Researcher: The target is UPF0251 protein Dole_1957 from Desulfosudis oleivorans: MPRPTKTRTVVSEPDVCYFKPRGVPLRMLREVGLTVDELEALMLADLQGLPHEEAGRHMNISRATFGRVVRKARKTVADALVNGMAIRIEGGNYLRTGPDGAVLFCGKCRQEWPVVSSGGTPHECPMCKKEEDKKAEK

The starting minibinder is: DRRIRNFARIATLLMKRVYRFMVRYGSWEAISKDGTLRAIGERDEKAGVLRITVYRVRPGEEGEEEEEPVYEREIPLAELEAEAAEEEEQQ

Backbone model:
Amino acid sequence: MPRPTKTRTVVSEPDVCYFKPRGVPLRMLREVGLTVDELEALMLADLQGLPHEEAGRHMNISRATFGRVVRKARKTVADALVNGMAIRIEGGNYLRTGPDGAVLFCGKCRQEWPVVSSGGTPHECPMCKKEEDKKAEK
Amino acid sequence: DRRIRNFARIATLLMKRVYRFMVRYGSWEAISKDGTLRAIGERDEKAGVLRITVYRVRPGEEGEEEEEPVYEREIPLAELEAEAAEEEEQQ
Repeated sequence: MPRPTKTRTVVSEPDVCYFKPRGVPLRMLREVGLTVDELEALMLADLQGLPHEEAGRHMNISRATFGRVVRKARKTVADALVNGMAIRIEGGNYLRTGPDGAVLFCGKCRQEWPVVSSGGTPHECPMCKKEEDKKAEK
Repeated sequence: DRRIRNFARIATLLMKRVYRFMVRYGSWEAISKDGTLRAIGERDEKAGVLRITVYRVRPGEEGEEEEEPVYEREIPLAELEAEAAEEEEQQ
């Protein structure tokens, strides 16, 4: 039986796709990646100043998991700062909430699917589930 | 404008991380997904502030971009230095 997994919750899809030094074309810069859930963690901890336990509740993850996420995010930003690299903001696995309802996103497959009130909405990525089902049949 | 404010909040978060490196790498920018918003962060040593300006970007004449400022914030550099010192003491 699969165990239920907690999906990291973000409030909204960030509108920023790149953060970089000005005056150097993007194709000339090395890049580091920052996922959408990692940016959410930075906003909760460093912009809003929430304690990790409270910030973790906002993201539907444990305090310990939040600490790991924000620490990794901070390292990514620091790497870009020190080396003058672009930060690309994309990807991650998360549930995005909004006024029109919730949407799940899988960073591996880059699929989105809505959460419906019927209670039959999968929290697992449909494409990842298909691949697991194929392996089990073999 | 809610979109502009949210974009500016994210850009400000990142600009506060880089302001000390602006001497080495110059100003920094954040770019929206659709390219219509650009935030520029720059250090003004004479005024003693980090200045963050968000522009709305539109196509102009013959491939030129036109930029309209839609948000501006100045953060005293002394305030940023004080925030950094407090974070170090919490270690």

Where do they meet?

Modeller: The binder's first helix lies across a largely hydrophobic surface that includes target V16, F19, M43 and L81. Its first strand forms backbone hydrogen bonds with target C17, Y18 and K20, and salt bridges reach target E13, D15, K20, R22 and D46. All structures and outcomes here are computed predictions, so real binding may differ.

Researcher: Does I10L/W28M/E29I make this a better binder?

Modeller: No, it is predicted to be far worse. Originally, binder I10 touches target P14, V16, L39 and M43, binder W28 nestles among target F19, K20, P21, L81 and G84, and binder E29 forms salt bridges with target K20 and R22. The new design cannot be placed reliably on the target, and no single change can be blamed. The starting design remains our template, the best so far.

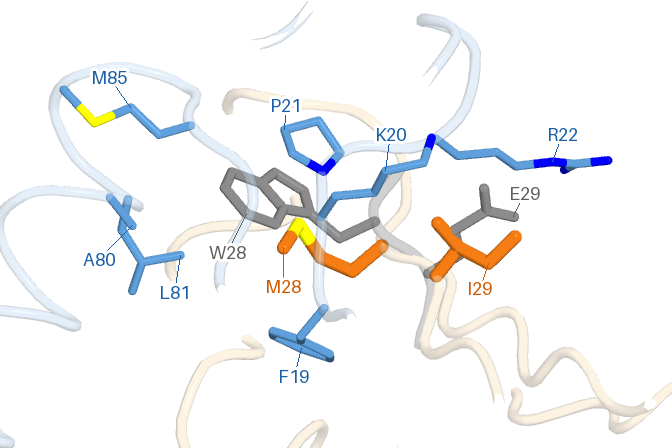
W28M/E29I near target F19, K20, P21, R22 and L81, with old side chains gray, new ones orange and target residues blue. Dashes in these pictures mark polar contacts in a single prediction; the description keeps to bonds found in a majority of the models.

Researcher: Where does I40V land relative to the template?

Modeller: On par in the predictions, so it is not kept. Either side chain reaches target R22 from the binder's second strand, suggesting that isoleucine's extra carbon adds little.

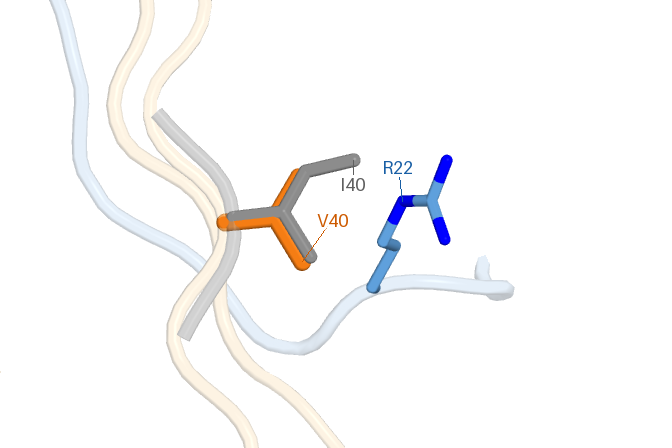
I40V beside target R22.

Researcher: Is the binder better or worse with I10V/S27P/I40V?

Modeller: Slightly better, as modelled, and this becomes the template. In the helix, the smaller V10 keeps target V16 and L39 but loses P14, and its contact with target M43 is marginal. Binder P27 retains serine's backbone hydrogen bond to target R22 and may stiffen the loop before the strand. I40V alone is neutral, but the gain cannot be assigned to any one change.

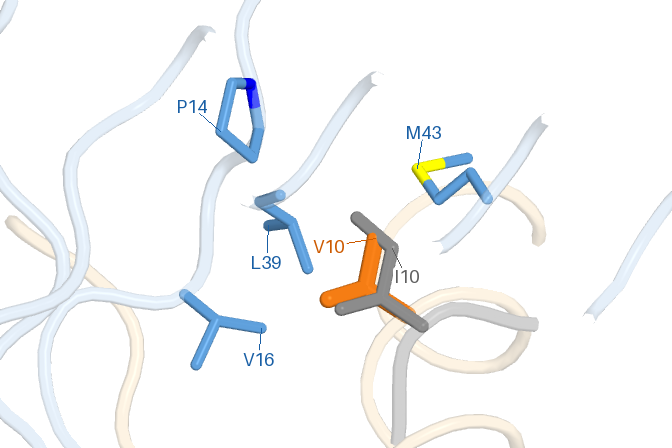
I10V among target P14, V16, L39 and M43.

Researcher: Which way does binding move with V18A?

Modeller: Predicted binding rises sharply, and the change is carried forward. Both valine and alanine at this helix position touch target F19 and L81, so the contacts alone don't explain it. Perhaps a lone methyl group lets the helix settle where branched valine crowds it. Alanine also generally favors helices.

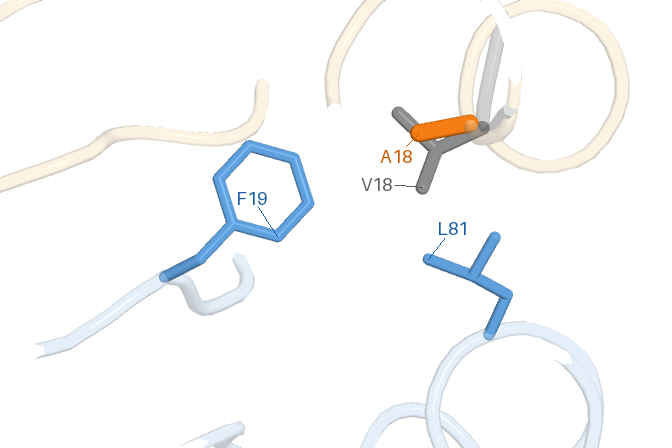
V18A against target F19 and L81.

Researcher: Does W28D enhance affinity over the template?

Modeller: No, expected affinity is greatly diminished, and the template stands. Tryptophan's broad ring spans target F19, K20, P21, L81 and G84, whereas the aspartate design has no dependable bound arrangement. A short, charged side chain probably cannot cover this mostly nonpolar patch. The earlier design containing W28M also lacks the ring, which fits a need for its bulk.

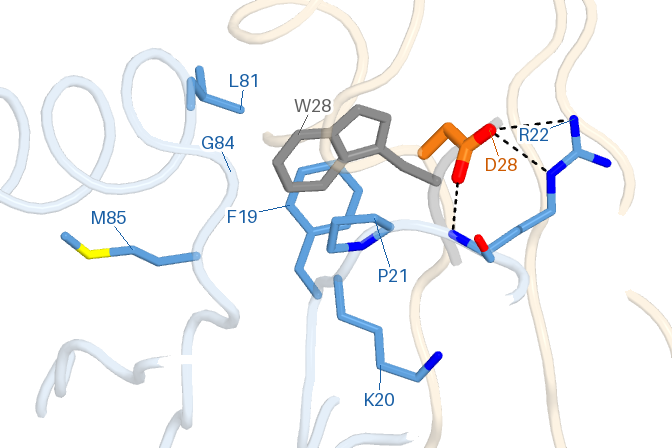
W28D near target F19, K20, P21, L81 and G84.

Researcher: Does F21E/Y25H/E62G make a better binder?

Modeller: No, the prediction is about the same, so none is adopted. In the binder's helix, E21 touches target L81 and V82 as phenylalanine does. Binder Y25 hydrogen bonds to the backbone of target V82 and G84, while H25 bonds to that of L81 and V82, a plausible substitute. Binder loop position 62 has no lasting contact with the target either way.

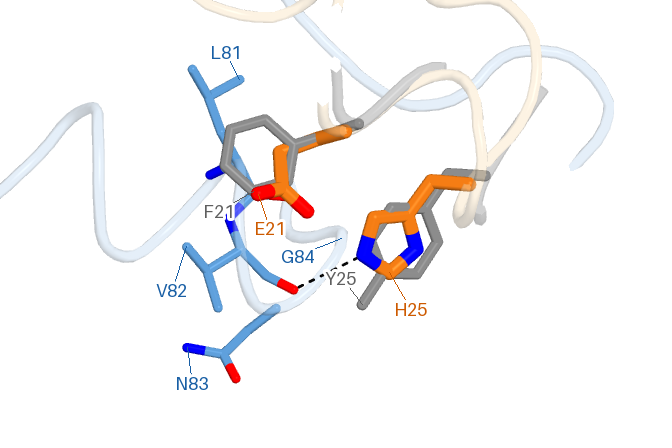
F21E/Y25H beside target L81, V82, N83 and G84.

Researcher: Where does V10M/Y25M/K33R land?

Modeller: Level with the template, as computed, so the template stays. Binder M10 reaches target P14 and M43 but leaves V16 and L39. Binder M25 loses tyrosine's hydrogen bonds and touches only target G84. In the binder's loop, R33 keeps lysine's backbone bond with target D15 and adds hydrogen bonds to the backbone of target P14 and I89. Gains and losses may cancel, or each may matter little.

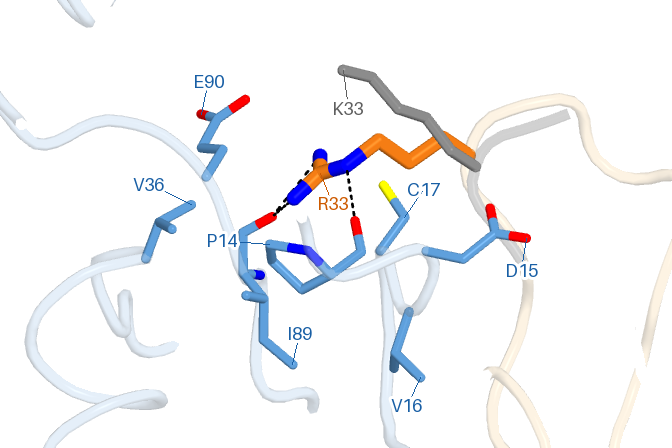
K33R near target P14, D15, C17 and I89.

Researcher: Would you judge Y25W better or worse?

Modeller: Neither, as predicted binding stays comparable, and Y25 remains. Tryptophan still lies against target N83 and G84, with hydrogen bonding shifted from the backbone of target V82 and G84 to that of L81 and V82. Different rings that can donate a hydrogen bond seem to suit this end of the target's helix.

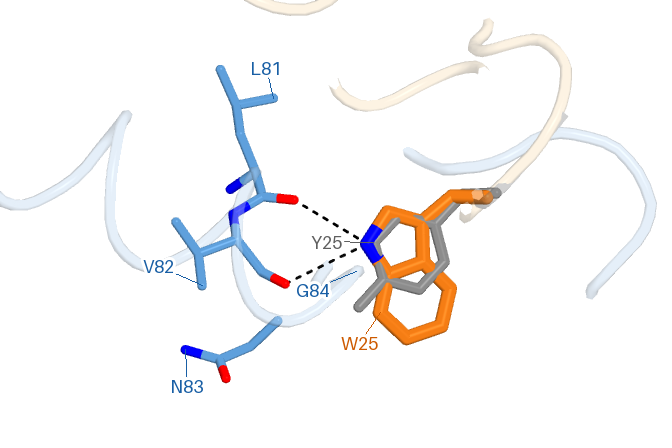
Y25W beside target L81, V82, N83 and G84.

Researcher: In which direction does F21W shift binding?

Modeller: No shift is predicted, and F21 stays. The larger ring meets the same target residues, L81 and V82, so its extra surface apparently finds little more to cover.

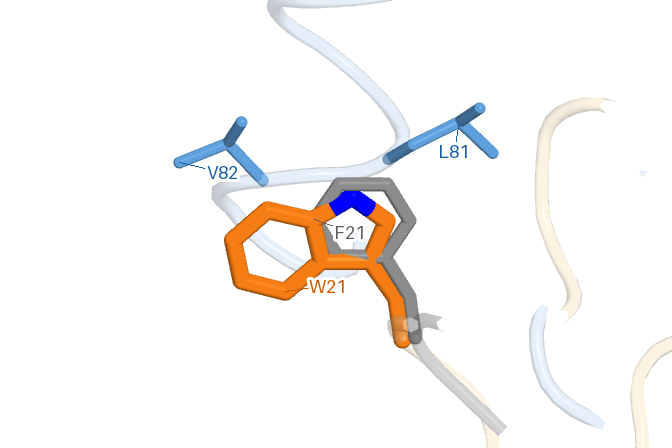
F21W against target L81 and V82.

Researcher: Does E29L show enhanced affinity?

Modeller: No, modelled affinity is comparable, and the template is unchanged. Leucine gives up the salt bridges to target K20 and R22, but still touches R22 and keeps the backbone hydrogen bond with K20. Strand pairing may matter more here than charge, since salt bridges exposed to water often contribute little.

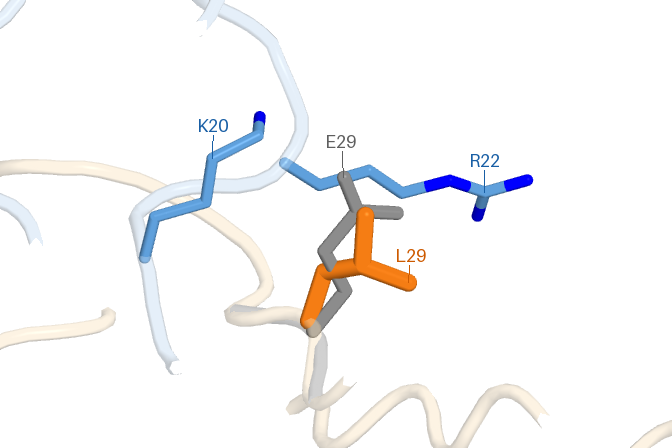
E29L beside target K20 and R22.

Researcher: Is the binder improved by A18I?

Modeller: No, it is predicted to be far worse, so A18 stays. Isoleucine still touches target F19 and L81, but binder F21 loses target V82, and binder Y25 no longer rests against target V82 and N83. The branched side chain probably props this end of the helix away, consistent with valine also faring worse than alanine.

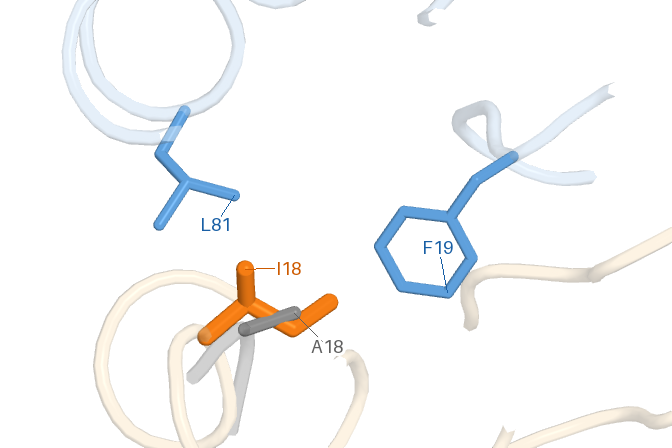
A18I against target F19 and L81.

Researcher: Where does F21E alone fall against the template?

Modeller: About even in the predictions, and it is not retained. Glutamate preserves the contacts with target L81 and V82, perhaps through its nonpolar stem. With phenylalanine, tryptophan and glutamate all comparable, binder position 21 appears tolerant.

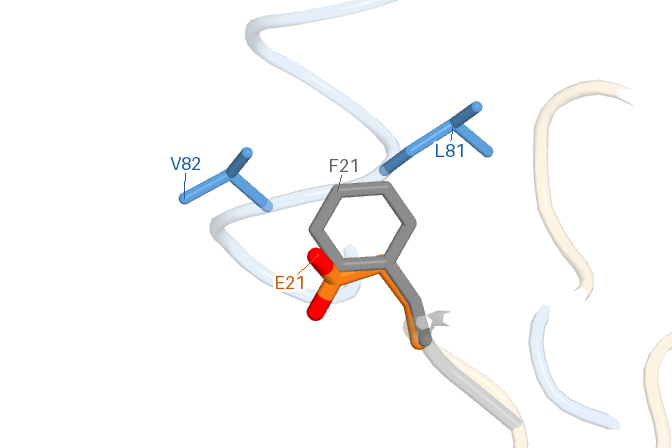
F21E beside target L81 and V82.

Researcher: Does L13Y give a better or a worse binder?

Modeller: A slightly better one by prediction, and it joins the template. Leucine at this helix position touches target L42, M43, D46 and L47. Tyrosine loses L47, keeps the others and adds a hydrogen bond to target D46. A ring tipped with a hydroxyl plausibly suits a hydrophobic patch bordered by a carboxylate.

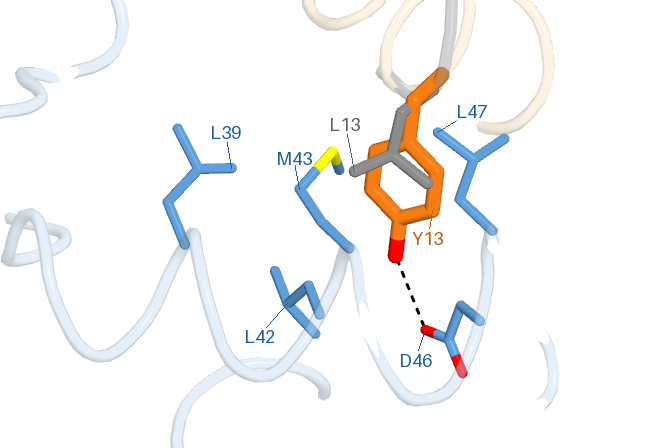
L13Y among target L39, L42, M43, D46 and L47.

Researcher: Which way does binding go with Y13L/A18V/V40I?

Modeller: Steeply downward, as computed, so the template holds. Binder L13 loses the hydrogen bond to target D46, while binder V18 still meets target F19 and L81, and binder I40 still meets target R22. The earlier single changes point to valine at 18 as the likely main cost, with a smaller one at 13.

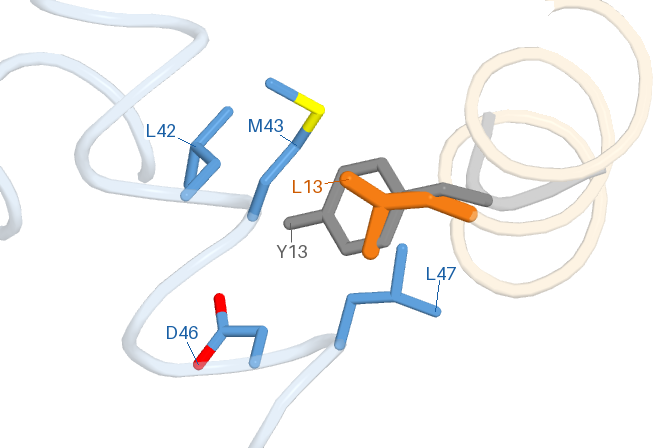
Y13L near target L42, M43, D46 and L47.

Researcher: Which design is best overall?

Modeller: The one carrying I10V/L13Y/V18A/S27P/I40V, which has a confidently modelled interface and is predicted to bind far better than the start: DRRIRNFARVATYLMKRAYRFMVRYGPWEAISKDGTLRAVGERDEKAGVLRITVYRVRPGEEGEEEEEPVYEREIPLAELEAEAAEEEEQQ

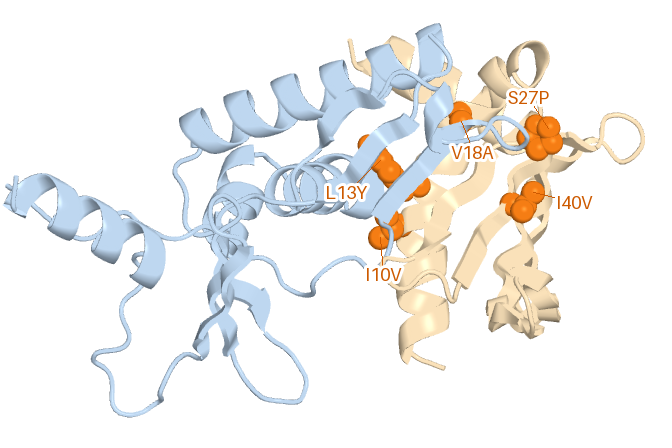
The final complex, with the target pale blue, the binder pale orange and side chains that differ from the start as orange spheres.

Researcher: What does this target want from a binder?

Modeller: The predictions chiefly favor a small side chain and a large one around target F19 and L81: alanine at binder position 18 and tryptophan at 28. Tyrosine at binder 13 helps slightly, joining binder R17 in engaging target D46. Binder V10, P27 and V40 are modestly favored as a group, and the binder's strand pairs with the target's backbone through positions 29 and 31.

There is more freedom elsewhere in the binder: 21 accepts an aromatic or glutamate, 25 accepts other hydrogen-bonding rings, and 29 can do without its charge. The predictions argue against the branched valine or isoleucine at 18, and against trading the ring at 28 for a small, charged side chain.